# Shaping a nanobody against an ACT domain-containing protein

The target is an ACT domain-containing protein from Bacteroidota.

Target sequence: MRNDFIIEVLADNNFSVLNRMINVLNRRRVRIKKLVAHENEENFRKGGATMLLHTTPEMIEKVKQQLEKLIEVESANYYKADTVQRDALFSIDTLNDKHLSKSY

Starting nanobody, numbered sequentially along its chain: QVQLQESGGGLVQPGGSLRLSCTASESISSLVSIGWYRQISGKERELVARILIKSSAIDYSDSVKGRFTITRDNTKNTVYLQMNSLKRGDTAVYYCNALTITGYGVQFIWGQGTQVTVSS

Predicted starting complex, target first:
């Protein structure tokens, strides 16, 4: 049965790590409902990603294992998303509304 | 970034009590939520109890209602989980979790976990 999962990935912040993570998901045809990437505030060489994925319990475990095989990835941990966590991931109004109102 | 430190885990007999503490490195009044999850061996991490900071609403999982109580002390940036009438099925690693929104977007912040073992 498919569910929404949050997976949180901690990784070295090099120029290609995000692309490698997305390739893992794409090869498995896992639906990405949201992706937020970040660098660590105290150490810009570290960072990660938080992803909301719609998939099966079996597939999310395989994704975790494949992400942890990447040299840059320190850990990948997942859990079922609840309504509060889902709503928070889609609450980007402060970033979108203010930044979208500015001309480029 | 907010950091979380748990303490208070340990070994207890069925029917006993433990109190977990989670101290945040910054004020908890600015968080979206703070609370406790647990991971029973071989299972997925699950919500135990959570405080929604703005509304002061508290969510408990059905398995712990009436036995566990979450409270907070804003002056110490600490949340507590009082666990009473413990059962063998409560054996798990308990994680503190905070949800916040910063200039970097939504962040889910986890402590390192504290082991609770209910055993005769």
């Amino acid at each position: 049965m498919r569910n929404d999962f949050i997976i949180e990935v901690l990784a070295d912040n090099n120029f290609s790590v995000l692309n490698r993570m997305i390739n893992v998901l794409n090869r498995r045809r896992v639906r990405i409902k949201k992706l937020v990437a970040h660098e660590n505030e105290e150490n810009f060489r570290k960072g990660g990603a938080t992803m909301l994925l719609h998939t099966t319990p079996e597939m999310i475990e395989k994704v975790k294992q494949q992400l942890e095989k990447l040299i840059e990835v320190e850990s990948a941990n997942y859990y079922k998303a609840d309504t509060v966590q889902r709503d928070a991931l889609f609450s980007i109004d402060t970033l979108n509304d203010k930044h979208l109102s500015k001309s480029y | 970034q907010v950091q979380l430190q748990e303490s208070g885990g340990g070994l207890v007999q069925p029917g006993g009590s433990l109190r977990l503490s989670c101290t945040a490195s910054e004020s908890i009044s600015s968080l979206v939520s703070i609370g406790w999850y647990r991971q029973i061996s071989g299972k997925e991490r699950e919500l135990v109890a959570r405080i929604l900071i703005k509304s002061s609403a508290i969510d408990y999982s059905d398995s712990v209602k009436g036995r566990f109580t979450i409270t907070r002390d804003n002056t110490k940036n600490t949340v507590y989980l009082q666990m009473n009438s413990l059962k063998r099925g409560d054996t798990a690693v308990y994680y503190c979790n905070a949800l916040t929104i910063t200039g970097y977007g939504v962040q889910f912040i986890w402590g390192q976990g504290t082991q609770v073992t209910v055993s005769s």

All structures and outcomes here are computed predictions, judged at the binding interface rather than measured.

## The binder's CDR2 and CDR3 loops

What do the binder changes Arg50Asn + Thr102Val do to a starting design whose pose, and so its contacts, cannot be reliably modelled?

Prediction: The variant ranks lower, and the starting design remains the parent. Its pose is also uncertain, so contacts cannot explain the result.

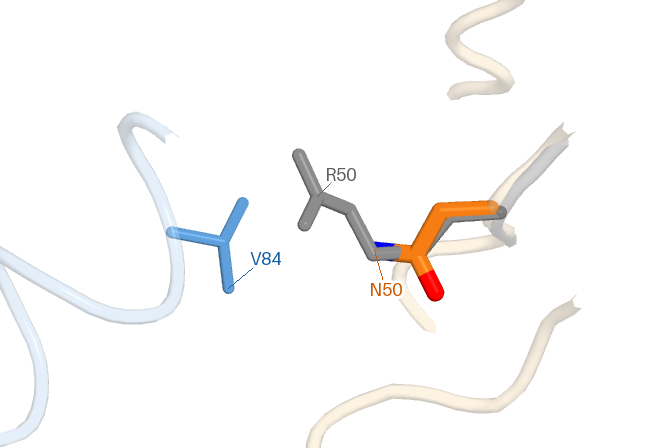
Arg50Asn with the earlier binder overlaid on the new pose, showing the old side chain in gray, the new in orange and target Val84 in blue. The close-ups each come from a single predicted structure, whose polar contacts are dashed; the text follows the consensus of the predictions, so the two can differ.

With no contacts yet to guide us, what about Ile101Phe + Gly105Arg, which enlarges two CDR3 residues?

Prediction: The pair is expected to enhance affinity and is carried forward. A defined pose appears, with Phe101 against target Ile92 and His99, and Arg105 against target His38. The larger side chains may help the loop span helix and strand, though neither can be credited alone.

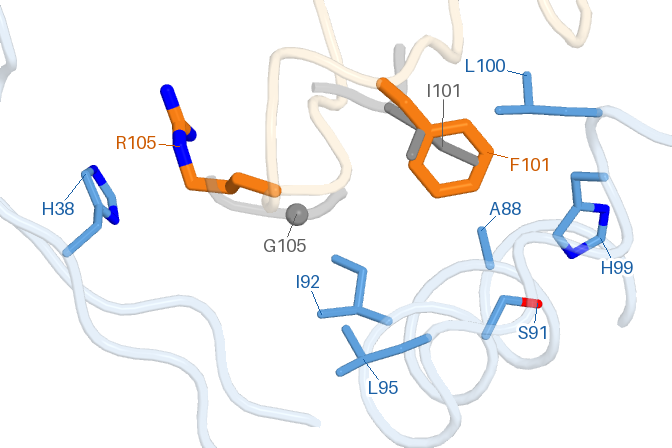
Ile101Phe + Gly105Arg, with target residues including His38, Ile92 and His99.

Binder Tyr104 only grazes target Ile92, while Arg105 rests on target His38. How does Tyr104Phe + Arg105Thr fare?

Prediction: It scores below the parent, and the pose becomes uncertain. Threonine may be too short to reach the histidine, although the lost tyrosine hydroxyl could also matter.

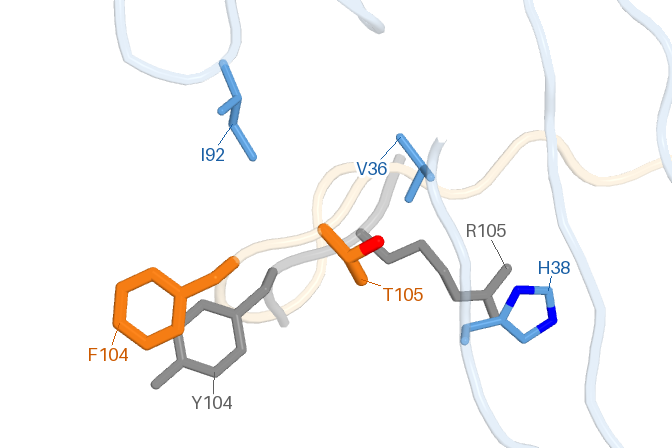
Tyr104Phe + Arg105Thr beside target Val36, His38 and Ile92.

Binder Phe108 sits between the target's strands (Ile6, Glu8, Thr50) and a helix (Gln85, Leu89). What if Arg105Leu + Phe108Met replaces both this ring and the arginine on target His38?

Prediction: The variant is far less likely to bind, by the model, and has no dependable placement. Flexible methionine may fill this space less well than a flat ring, and leucine lacks arginine's reach.

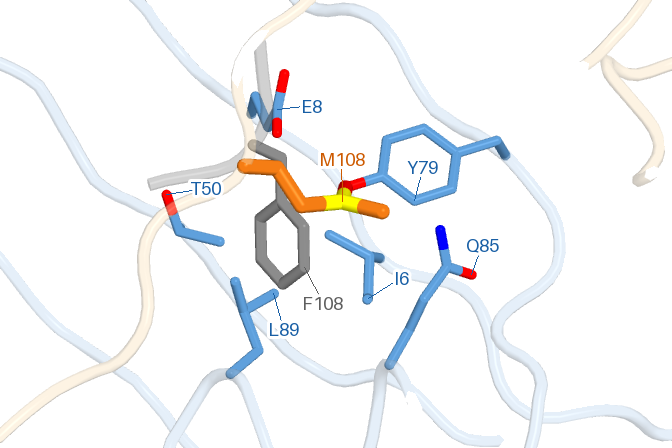
Phe108Met among target Ile6, Glu8, Thr50, Tyr79, Gln85 and Leu89.

In CDR2, Leu52 touches target Val84. What follows from Leu52Ile + Phe108Leu, which keeps both this contact residue and the one at target Ile6 and Leu89 hydrophobic?

Prediction: The pair is expected to reduce affinity. No clear pose emerges, suggesting that shape matters as well as hydrophobicity at one or both sites.

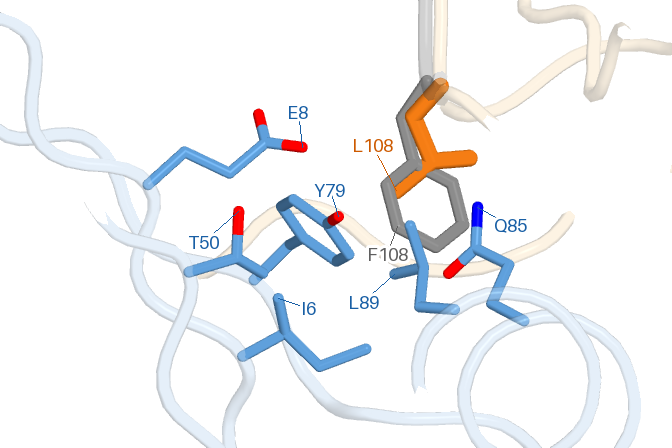
Phe108Leu, with target residues including Ile6, Gln85 and Leu89.

CDR3's Leu99 lies against target Ala88, and Arg105 against target His38. Where does Leu99Tyr + Arg105Asn land?

Prediction: It ranks far lower, with its position on the target unresolved. Tyrosine may crowd the helix, while asparagine may fall short of the histidine.

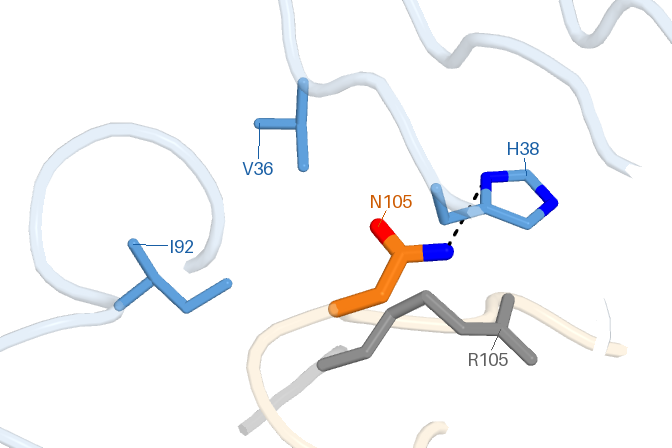
Arg105Asn near target Val36, His38 and Ile92.

Back in CDR2, Leu52 meets target Val84, and Ala57 has no lasting contact. What does Leu52Phe + Ala57Asp bring?

Prediction: It scores above the parent and replaces it. Phe52 keeps target Val84 and also reaches His99, while Asp57 finds no steady partner. The broader ring is the likelier contributor, though it is not tested alone.

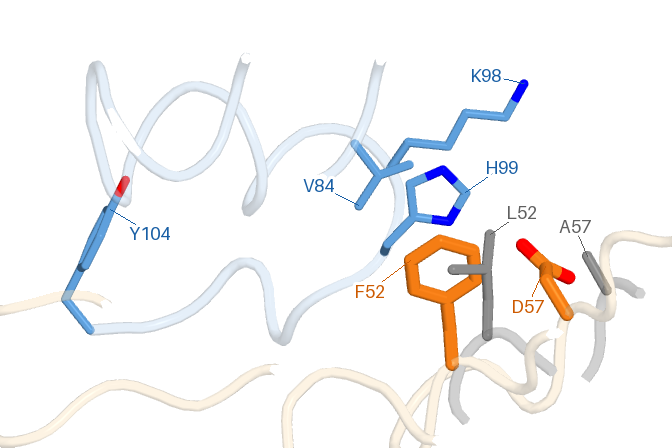
Leu52Phe + Ala57Asp with target Val84, Lys98, His99 and Tyr104.

Binder Tyr104 now makes no consistent contact, while Val106 nestles against target Ala88 and Leu89. What would you expect of Tyr104Arg + Val106Phe?

Prediction: The pair is predicted to be strongly deleterious, leaving no reliable pose. Phenylalanine may be too bulky against the helix, but this variant cannot separate that from the added charge.

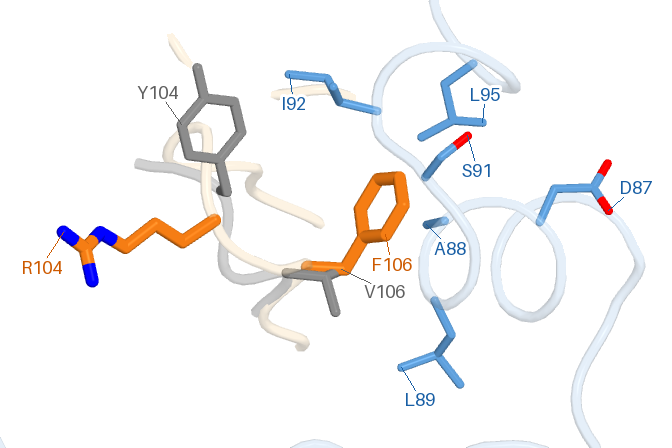
Tyr104Arg + Val106Phe overlaid on the parent's pose, near target Ala88, Leu89 and Ile92.

Binder Arg50 forms a salt bridge with target Asp82 and leans on Val84, and binder Leu99 covers target Ala88. How does Arg50Met + Leu99Trp compare?

Prediction: It scores far below the parent and cannot be placed with confidence. Methionine cannot form the salt bridge, and tryptophan, like tyrosine before it, may be oversized for position 99.

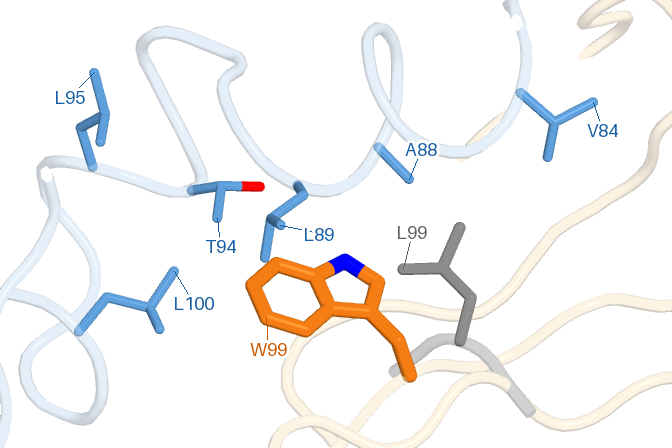
Leu99Trp, with target residues including Val84, Ala88 and Leu89.

Neither Asp57 nor Tyr104 of the binder holds a steady contact. What happens when Asp57Lys + Tyr104Arg makes both positive?

Prediction: The variant ranks higher and becomes the parent. Arg104 forms a salt bridge with target Asp93, and Lys57 brushes target His99. Phe101 gains target Ala88 and Ser91, while Phe52 lets go of target His99 and Phe108 of target Ala88. Charge pairing may contribute, and the tolerance of Arg104 here points to Val106Phe as the earlier problem.

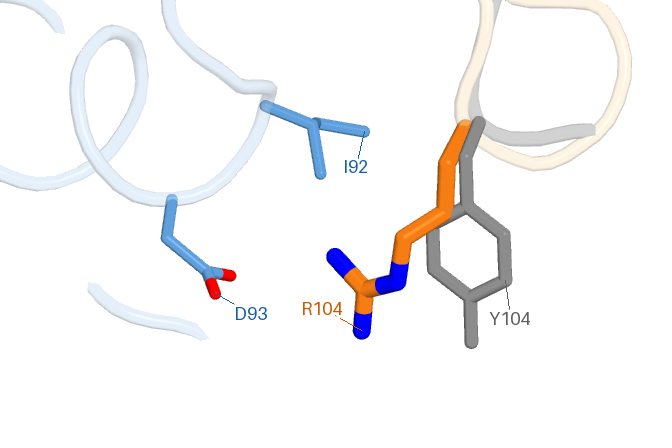
Tyr104Arg beside target Ile92 and Asp93.

Phe52 now touches target Val84 and Leu100, and Phe108 still lies by target Ile6 and Leu89. What if Phe52Thr + Phe108Tyr puts a hydroxyl at each site?

Prediction: This is expected to reduce affinity sharply, and the pose is no longer defined. Threonine offers less nonpolar surface, and tyrosine's hydroxyl may fit poorly between strand and helix.

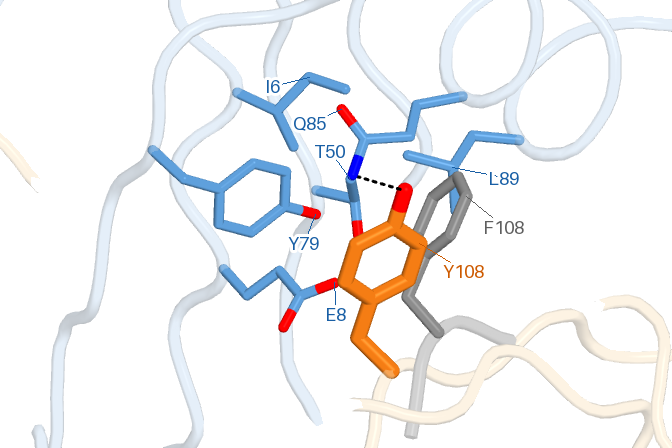
Phe108Tyr, with target residues including Ile6, Glu8 and Leu89.

CDR2's Ser55 has no regular partner on the target. What does Ser55Asp do by itself?

Prediction: The change is predicted to be beneficial and joins the parent. Asp55 hydrogen-bonds to the backbone and side chain of target Ser101 and rests against Lys102. Binder Val32 and Lys54 gain contact with target Tyr104, and Lys54 bonds to the backbone of target Ser103. The carboxylate, a good hydrogen-bond acceptor, probably helps secure the target's C-terminal tail. Arg104 loses its salt bridge to target Asp93, which therefore seems dispensable.

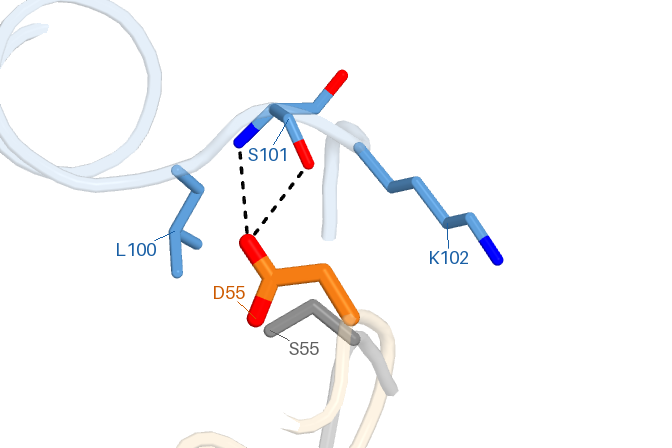
Ser55Asp with target Leu100, Ser101 and Lys102.

## CDR3 positions 106 and 108, alongside CDR1 and CDR2

In this parent, Lys57 hydrogen-bonds to the backbone of target His99, and Phe108 contacts target Ile6, Gln85 and Leu89. What comes of Lys57Asp + Phe108Ser?

Prediction: The variant ranks far lower. Asp57 forms a salt bridge with target Lys98 and Ser108 a hydrogen bond with target Glu8, but the binder shifts, and its framework Tyr37 stops packing against target Asp82 and Gln85. The new polar contacts apparently cannot repay the lost packing.

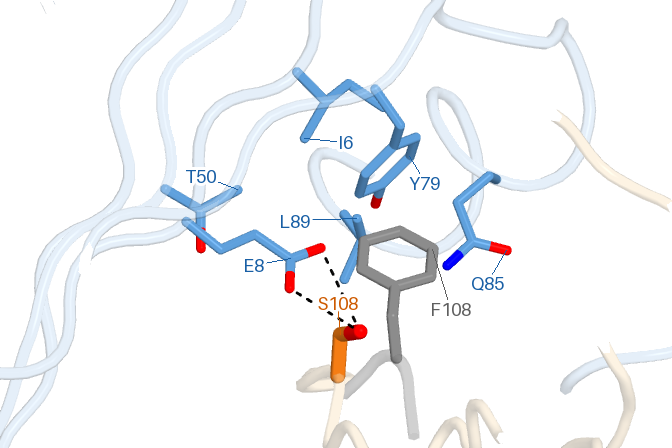
Phe108Ser, with target residues including Ile6, Glu8 and Gln85.

And Lys57Asp + Val106Phe, which alters the same lysine at target His99 along with the valine on target Ala88 and Leu89?

Prediction: Binding is much less likely, by the model, and no trustworthy pose remains. Aspartate cannot donate a side-chain hydrogen bond as lysine can, and crowding at 106 is again plausible.

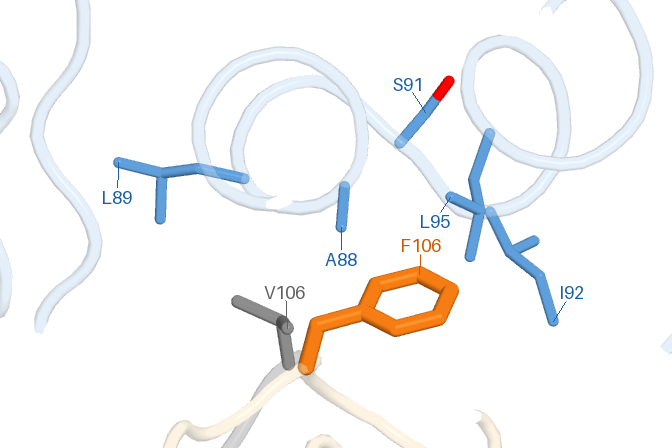
Val106Phe overlaid on the parent's pose, near target Ala88, Leu89 and Ile92.

CDR2's Ile58 has no persistent target contact. How does Ile58Leu + Val106Phe do, pairing a conservative change with that same ring at the helix?

Prediction: It scores far below the parent, without a settled pose. The mildness of the other change adds to the suspicion on Phe106.

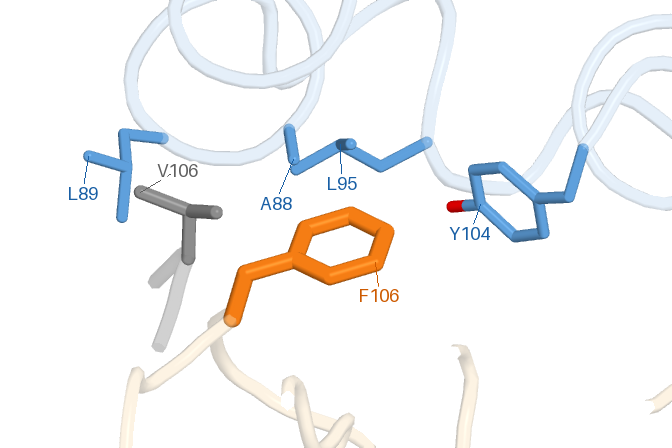
Val106Phe with target Ala88, Leu89, Leu95 and Tyr104.

CDR1's Ser29 likewise lacks a stable contact. What if it changes with the helix-facing valine instead, in Ser29Leu + Val106Phe?

Prediction: This too is predicted to be strongly deleterious, and the placement is uncertain. Similar losses with different partners suggest that the shared ring is responsible.

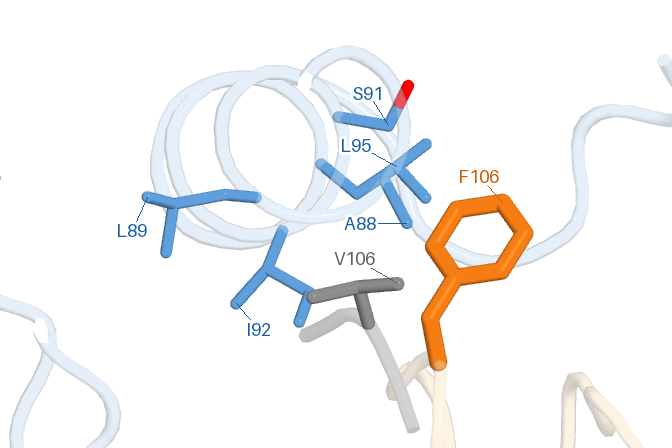
Val106Phe beside target Ala88, Leu89, Ser91, Ile92 and Leu95.

Ser33, also in CDR1, makes no steady contact, whereas Phe108 spans target Ile6, Gln85 and Leu89. Where does Ser33Ala + Phe108Ser rank?

Prediction: It ranks far lower. Ser108 bonds to target Glu8 and touches Leu89, but the binder moves, and its Val32 and Lys54 lose contacts with the target's tail. Removing the ring probably unseats more than its own neighborhood.

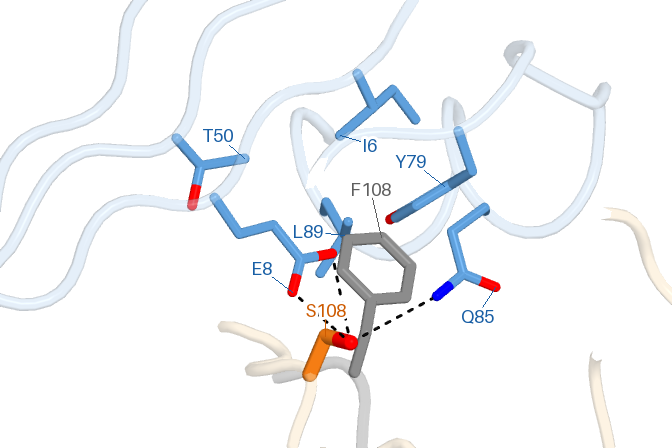
Phe108Ser among target Ile6, Glu8, Thr50, Tyr79, Gln85 and Leu89.

Binder Val106 and Phe108 both touch target Leu89. What if Val106Phe + Phe108Ser effectively moves the ring from one position to the other?

Prediction: The pair is expected to reduce affinity greatly. In a shifted pose, Phe106 meets target Ala88, Thr94, Leu100 and Tyr104, and Ser108 bonds to target Glu8 and Gln85. Binder Tyr37 loses its hold on target Gln85. A ring at 106 seems unable to stand in for one at 108.

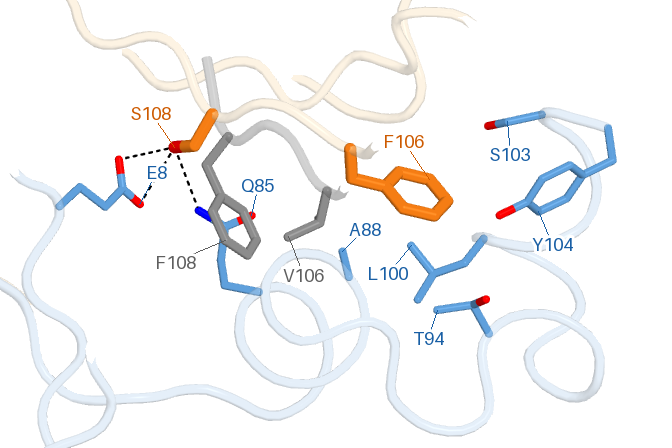
Val106Phe + Phe108Ser, with target residues including Glu8, Gln85, Ala88 and Leu100.

## CDR2 at target Asp82 and Val84

Arg50 pairs with target Asp82, and Phe52 covers target Val84 and Leu100. What is the effect of Arg50Asn + Phe52Lys?

Prediction: The variant scores far below the parent, and its pose is unresolved. Asparagine gives up the charge pair and lysine brings charge to a nonpolar patch; either could account for the loss.

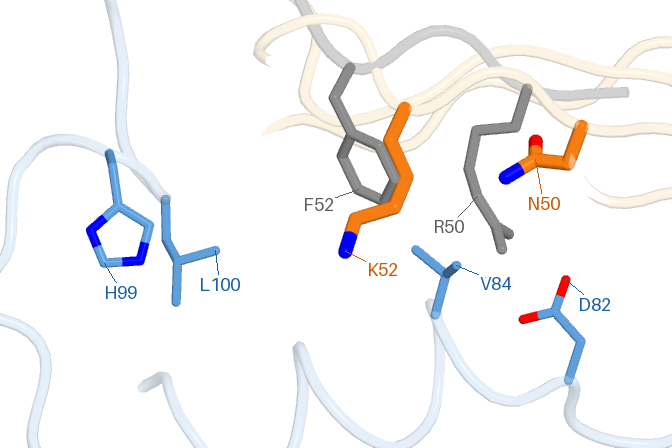
Arg50Asn + Phe52Lys with target Asp82, Val84, His99 and Leu100.

## The whole interface

The best design carries Leu52Phe + Ser55Asp + Ala57Lys + Ile101Phe + Tyr104Arg + Gly105Arg. It ranks far higher than the start, and its interface is predicted with confidence.

Final sequence: QVQLQESGGGLVQPGGSLRLSCTASESISSLVSIGWYRQISGKERELVARIFIKDSKIDYSDSVKGRFTITRDNTKNTVYLQMNSLKRGDTAVYYCNALTFTGRRVQFIWGQGTQVTVSS

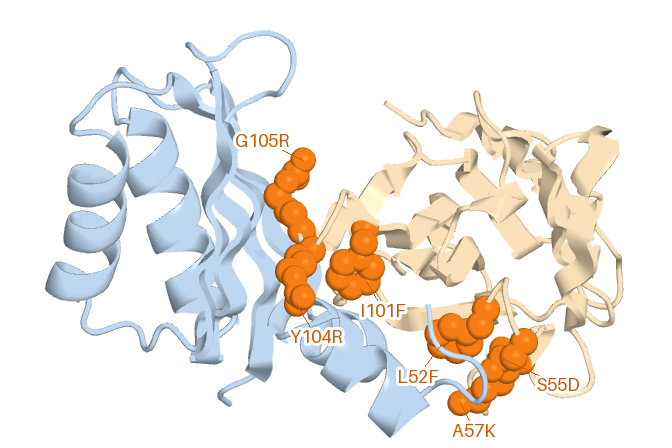
The final complex, with the target pale blue, the binder pale orange and the side chains that differ from the start as orange spheres.

The predictions favor a closely fitted hydrophobic CDR3 along the target's helical Ala88, Leu89 and Ile92: leucine at 99, valine at 106 and phenylalanines at 101 and 108, the last also reaching target Ile6. Beside them, the long Arg105 extends to target Val36 and His38.

In CDR2, they favor positive Arg50 opposite target Asp82, aromatic Phe52 on target Val84 and Leu100, and hydrogen bonds from Lys54, Asp55 and Lys57 to the target's C-terminal stretch. Framework Tyr37 adds bonds to target Asp82 and Gln85.

Only Ser55Asp is tested alone, so the other preferences are inferred from paired changes and contacts. Within that limit, the predictions argue against bulky rings at 99 or 106, shorter side chains at 105, polar residues at 52, removing the charge at 50, and replacing Phe108, even when the replacement gains a hydrogen bond.